Designing a nanobody against the quinol monooxygenase YgiN

The target was the quinol monooxygenase YgiN from Stackebrandtia, and the binder was a nanobody, a single antibody domain with three variable loops, CDR1 to CDR3. All structures and binding effects described here were computed with a model, and none was measured.

Target sequence: MIIVHAEVRLLPEHRDAGLRLLRELAERTRSGDRGCLEYRYHVDVDDPLRLVCVEVWTDEAALREHLAAPHMNDPRSRFSEYTDGSEQVRVYRAEPVRPEAITG

Starting nanobody sequence: EVQLVESGGGLVQPGGSLRLSCVGSGRDIWTYNMGWYRQAPGQEPEFLARISMYGGTSYADSVKGRFTISRDLAKSTVYLQMDYLKPEDTAVYYCNAYSNSTDDEAWGQGTQVTVSS

Residues are numbered sequentially along each chain, not by an antibody convention. The site comprised a helical face carrying the target's Leu63, Arg64 and Leu67, a recess around Ala6 and Glu55, and a stretch from Gly85 to Val91 that ran from a loop into a strand. In the starting model, the nanobody's CDR1 lay on the helical face, CDR2 reached into the recess, and CDR3 met the strand. This sequence served as the initial working design, and each variant was made from, and compared with, the working design of the time.

The Y54F variant was predicted to be a much weaker binder than the working design. The nanobody's Tyr54, in CDR2, had nestled among the target's Ala6, Leu67, Met72 and Val89 and hydrogen-bonded to Glu55. Phenylalanine keeps the ring but lacks the hydroxyl, so it may have left that carboxylate without a partner. The model could not place this variant reliably, however, so its contacts could not be used to test the idea.

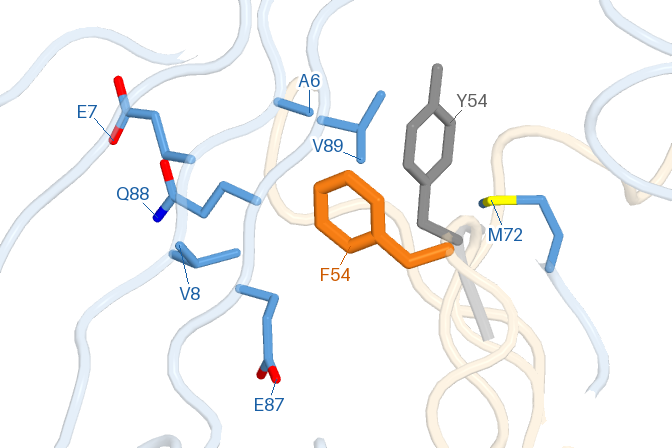
Y54F near the target's Ala6, Met72 and Val89, with the old side chain in gray, the new one in orange and target residues in blue. In every panel, a dashed line is a polar contact in that particular model; the text goes by what most predictions agree on, which may be fewer bonds.

A design combining W30F in CDR1 with N100L in CDR3 was expected to bind less tightly than the working design. The nanobody's Trp30 had covered the target's Leu63, Arg64 and Leu67, and the smaller phenylalanine no longer reached Leu63. Leu100 still rested on the target's Gln88 but could not make the hydrogen bond that Asn100 had made to the backbone of Val89. Either loss could have mattered.

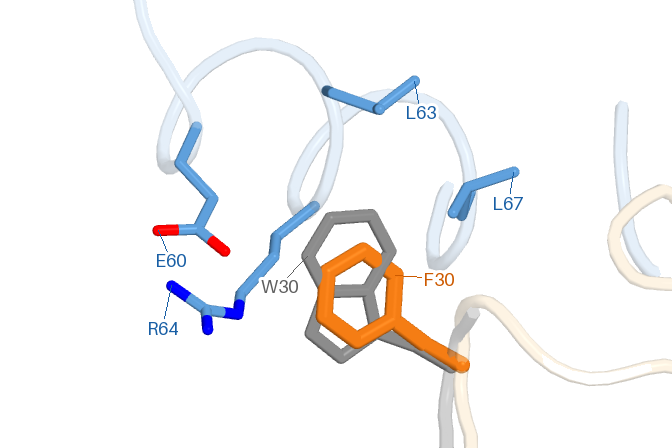
W30F beside the target's Glu60, Leu63, Arg64 and Leu67.

The binder bearing N100L alone underperformed the working design in the model. Leucine lay against the target's Gln88 and Arg90, but the bond to the Val89 backbone was again missing. An exposed strand backbone offers polar groups that an amide can pair with and a hydrocarbon cannot, which probably explained the decline. Since this mutation was unfavorable by itself, the preceding design said little about W30F.

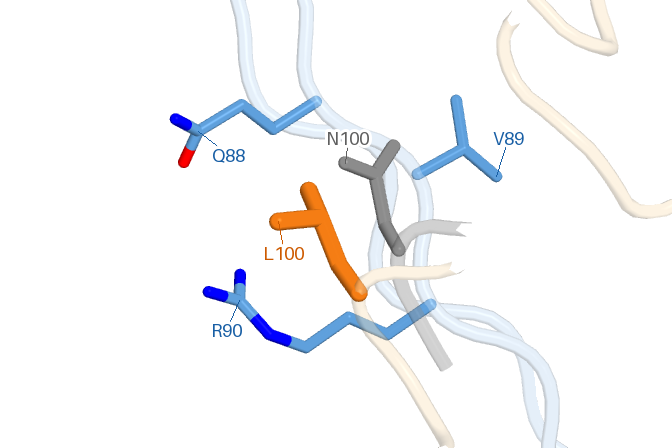
N100L beside the target's Gln88, Val89 and Arg90.

Y54F together with N100V gave a weaker predicted binder. The nanobody's Phe54 touched the target's Ala6, Phe79 and Val89, having lost tyrosine's bond to Glu55 and its contacts with Leu67 and Met72. Val100, like leucine, met Gln88 and Arg90 without bonding to the strand. Both mutations thus removed a polar link, although the contacts did not explain why the pair fared less badly than Y54F alone.

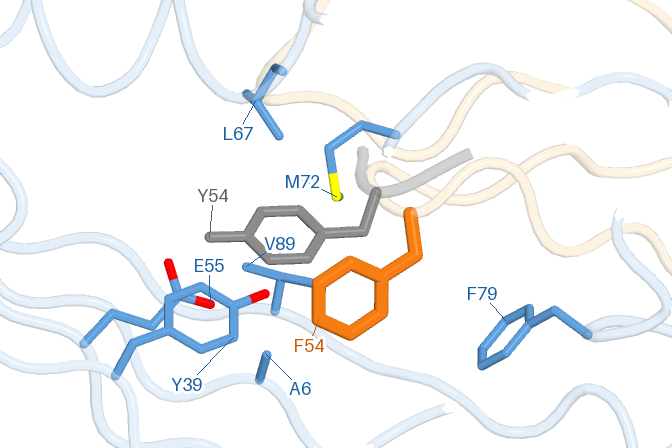
Y54F among the target's Ala6, Glu55, Phe79 and Val89.

The Y54K variant was computed to bind more tightly than the working design. The nanobody's Lys54 kept tyrosine's contacts with the target's Ala6, Met72 and Val89, while its amino group formed a salt bridge with Glu55 and hydrogen bonds with Tyr39 and His66. Lysine seemed to suit a recess with nonpolar walls and a polar end, since it carries a positive charge at the tip of a flexible hydrocarbon chain. This variant became the working design.

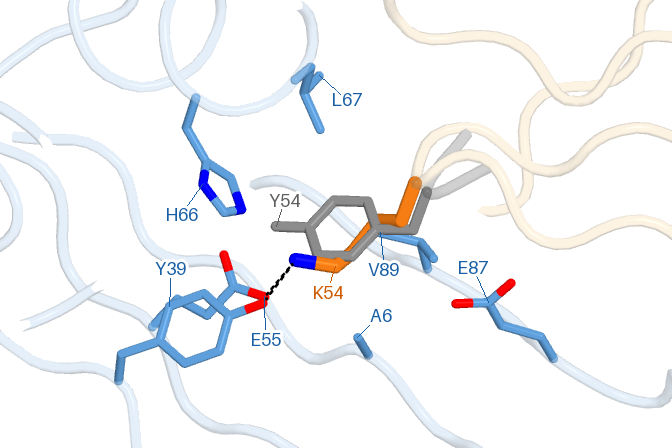
Y54K among the target's Ala6, Tyr39, Glu55, His66 and Val89.

The binder bearing R27K and N100Q was predicted to outperform the working design. Position 27, in CDR1, made no lasting contact with the target as arginine or lysine. Gln100 preserved the amide on a longer side chain and bonded to the backbone of the target's Glu87 as well as Val89. CDR1 also shifted: its Asp28 exchanged a salt bridge with the target's Arg64 for one with Arg93, coming close to the like-charged Glu60, and its Thr31 settled on Val91. The longer amide was a plausible source of the gain, but neither mutation was tested alone. Both were carried forward.

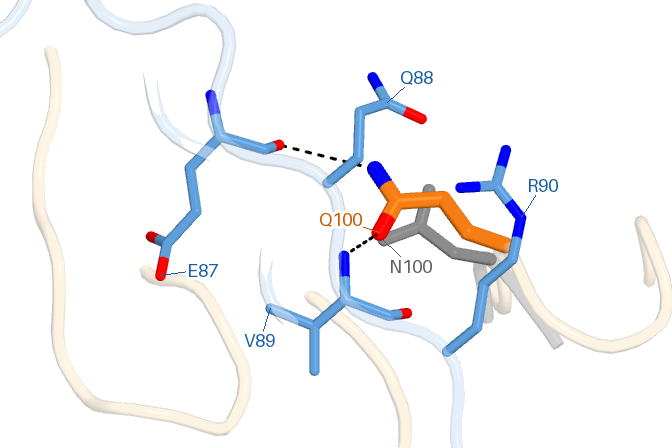
N100Q alongside the target's Glu87, Gln88, Val89 and Arg90.

Two CDR2 mutations, K54Y and S58H, yielded a weaker binder in the model. His58 made fuller contact with the target's Gly85 than serine had, and the restored Tyr54 lay against Val4, Leu67, Met72 and Val89. Tyrosine, however, offered Glu55 a neutral hydrogen bond in place of a salt bridge, and the bond to Tyr39 disappeared. The added packing apparently did not compensate, though the effect of histidine could not be separated.

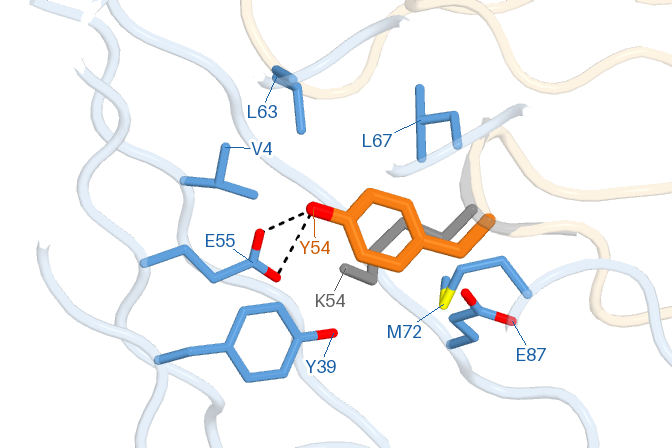
K54Y among the target's Val4, Tyr39, Glu55, Leu67 and Met72.

With W30F and Q100P, the nanobody was expected to bind far less tightly. In the working design, its Trp30 also packed against and hydrogen-bonded to the target's Glu60. Phenylalanine, lacking the indole NH, retained only Leu63, Arg64 and Leu67. Pro100 touched the target's Arg90 but made none of glutamine's backbone bonds, and its ring may have constrained CDR3. The nanobody's Asp28 returned from Arg93 to Arg64, suggesting that the damage extended beyond the mutated positions.

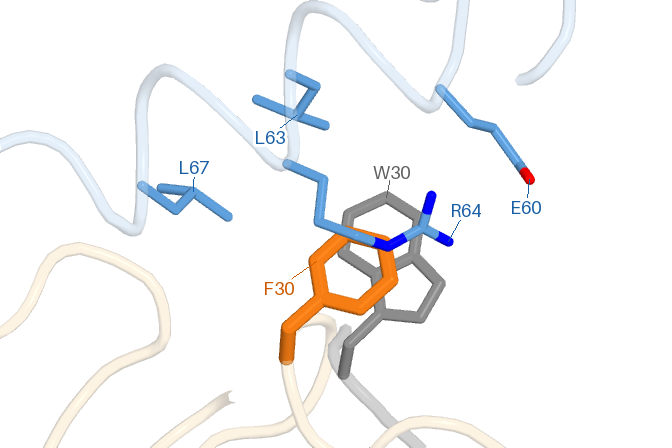
W30F against the target's Glu60, Leu63, Arg64 and Leu67.

The binder bearing R50Y and G56L, both in CDR2, fell short of the working design in predicted binding. Tyr50 bonded to the backbone of the target's Gly85, just as arginine had, and Leu56 packed against Phe79, Ser80 and Glu87, which glycine had only grazed. These contacts did not account for the result. Losing a positive charge near an acidic loop, or losing glycine's backbone freedom, may have been responsible.

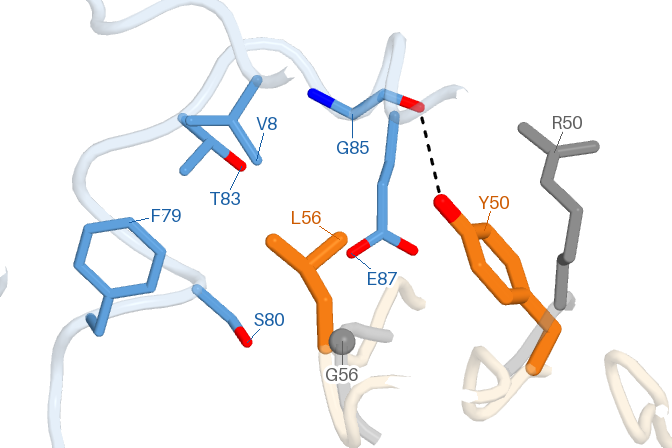
G56L and R50Y near the target's Phe79, Ser80, Gly85 and Glu87.

The variant with S52T and S58K, also in CDR2, was a stronger predicted binder. Thr52 kept serine's hydrogen bond to the target's Glu87 and, with its extra methyl group, packed against that residue too. Lys58 rested on Gly85, which serine had scarcely reached, and the nanobody's Met53 gained contacts with the target's Val4 and Leu67. The pair seemed to improve the fit without sacrificing a polar bond, although the credit could not be divided. This variant became the working design.

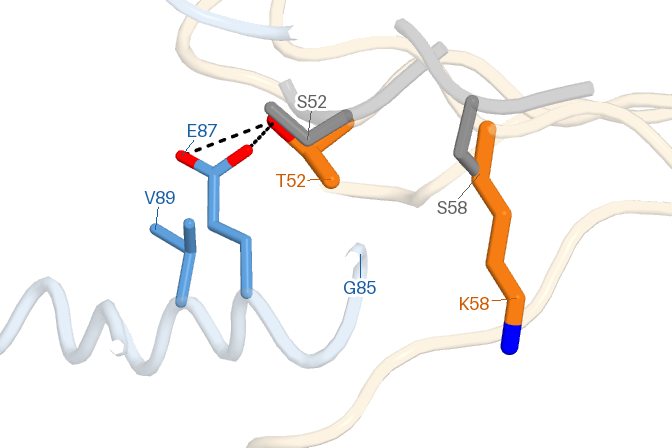
S52T and S58K near the target's Gly85, Glu87 and Val89.

A design with K58S and S101R was computed to bind much less tightly. Ser58 gave up most of the contact with the target's Gly85. In CDR3, Ser101 had hydrogen-bonded to the backbone of the target's Val91, whereas arginine hardly touched it, perhaps because it was too long to fit beside the strand. The nanobody's Thr57 also lost its bonds to the target's Ser80, and a new bond from the framework's Arg71 to the backbone of the target's Leu67 evidently did not make up the difference.

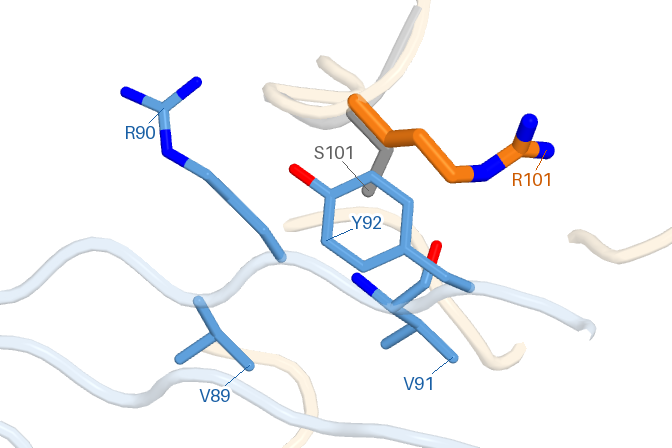
S101R beside the target's Val89, Arg90, Val91 and Tyr92.

The binder bearing T31S and K54R underperformed the working design by a wide margin in the model. Without threonine's methyl group, Ser31 lost contact with the target's Val91. Arg54 looked well connected, forming salt bridges with the target's Glu55 and Glu87 and hydrogen bonds with Tyr39 and Tyr41, though no longer with His66. Meanwhile, CDR1 lost its links to the target's Glu60 and Arg93. The bulkier arginine may have displaced the nanobody, or serine may have loosened CDR1; in either case, extra salt bridging did not ensure a better prediction.

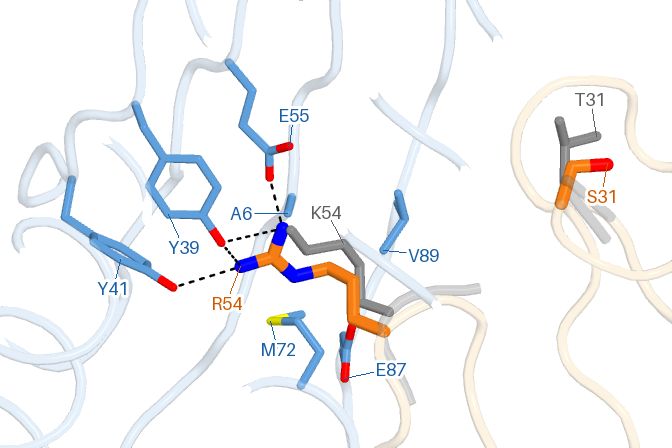
K54R and T31S, shown with the target's Tyr39, Tyr41, Glu55, Glu87 and Val89.

The K54Y variant, with no accompanying mutation, was predicted to be a weaker binder. Tyrosine again packed broadly and hydrogen-bonded to the target's Glu55, but the salt bridge and the bonds to Tyr39 and His66 were gone, as were those between the nanobody's Thr57 and the target's Ser80. This reversal isolated the advantage of lysine and supported the view that the recess favored a well-placed charge over aromatic bulk.

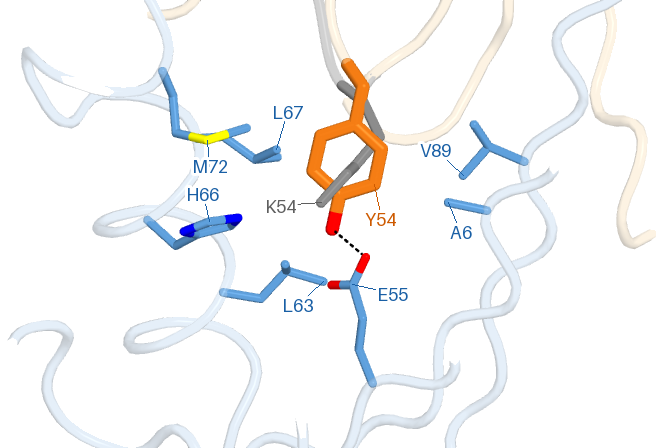
K54Y among the target's Ala6, Glu55, His66, Leu67 and Met72.

With W30L, the nanobody was expected to bind far less tightly. Leucine reached only the target's Arg64 and Leu67, giving up tryptophan's contact with Leu63 and its bond to Glu60. Elsewhere in CDR1, Thr31 left the target's Val91 and Asp28 switched from Arg93 to Arg64. This single mutation suggested that the broad indole ring both covered the helix and held the surrounding loop in position.

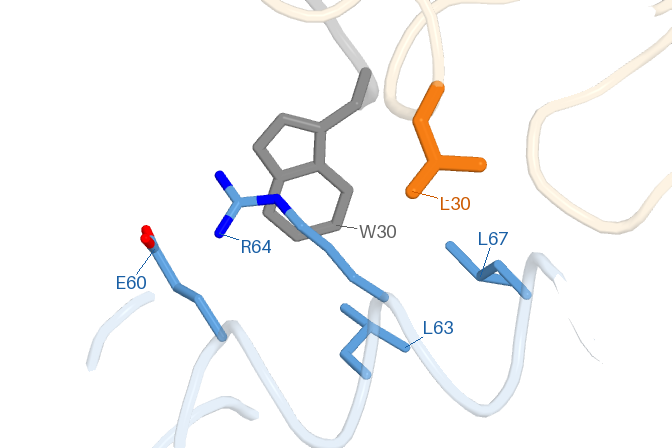
W30L against the target's Glu60, Leu63, Arg64 and Leu67.

The binder bearing M34V and Q100L performed far below the working design in the model. Position 34, in CDR1, had no persistent target contact before or after, so any effect there was presumably indirect. Leu100 stayed against the target's Gln88 but lost the bond to the Val89 backbone, and CDR1 lost its hydrogen bond to Glu60 and its salt bridge with Arg93. The result agreed with N100L, although M34V may have deepened the loss.

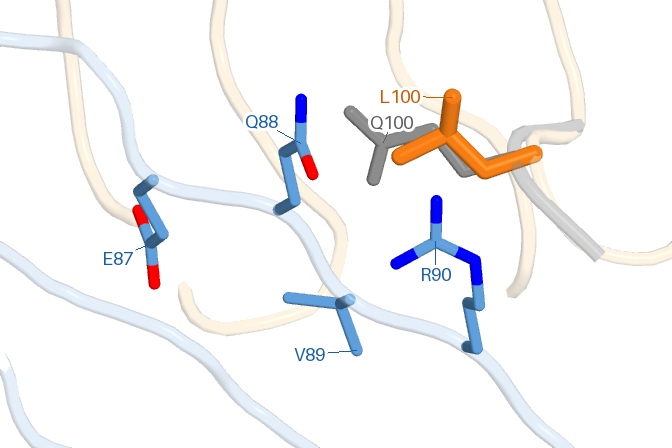
Q100L alongside the target's Glu87, Gln88, Val89 and Arg90.

The variant with R50P and T52N was a much weaker predicted binder. Pro50 could not replace arginine's bond to the backbone of the target's Gly85, and Asn52 touched Val89 instead of bonding to Glu87. The nanobody's Thr57 lost its hold on the target's Ser80 as well. CDR2 had thus shed much of its polar attachment, possibly because proline also distorted the base of the loop.

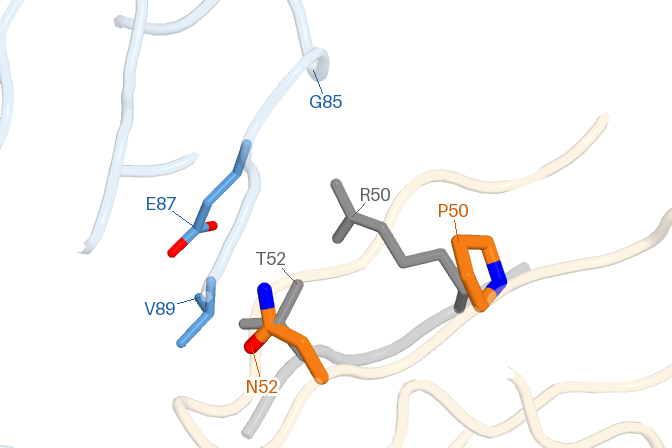
T52N and R50P near the target's Gly85, Glu87 and Val89.

The best design overall therefore carried R27K, S52T, Y54K, S58K and N100Q. It was predicted to bind far better than the starting nanobody, and its interface was modelled with confidence.

Final nanobody sequence: EVQLVESGGGLVQPGGSLRLSCVGSGKDIWTYNMGWYRQAPGQEPEFLARITMKGGTKYADSVKGRFTISRDLAKSTVYLQMDYLKPEDTAVYYCNAYSQSTDDEAWGQGTQVTVSS

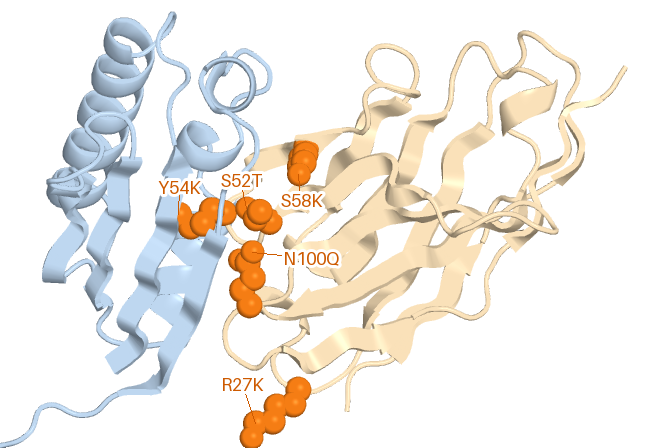
The final complex, with the target in pale blue, the nanobody in pale orange and side chains that differ from the start as orange spheres.

The predictions favored a binder that combined packing with well-placed polar groups. The clearest preferences were for lysine at nanobody position 54, reaching the target's Glu55, Tyr39 and His66, tryptophan at 30, spanning the helix from Glu60 to Leu67, and an amide at 100, bonding to the Val89 backbone. Evidence from paired mutations also favored a small hydroxyl side chain at 101 for the target's Val91 backbone, threonine at 31 and 52, arginine at 50, glycine at 56 and lysine at 58. The nanobody's Met53 and framework Leu73 supplied nonpolar contact with the target's Leu67, and its Thr57 bonded to Ser80, but these were never varied. The predictions argued against aromatic rings at 54, smaller side chains at 30 and nonpolar ones at 100, and, less directly, against proline at 50 or 100 and arginine at 54 or 101.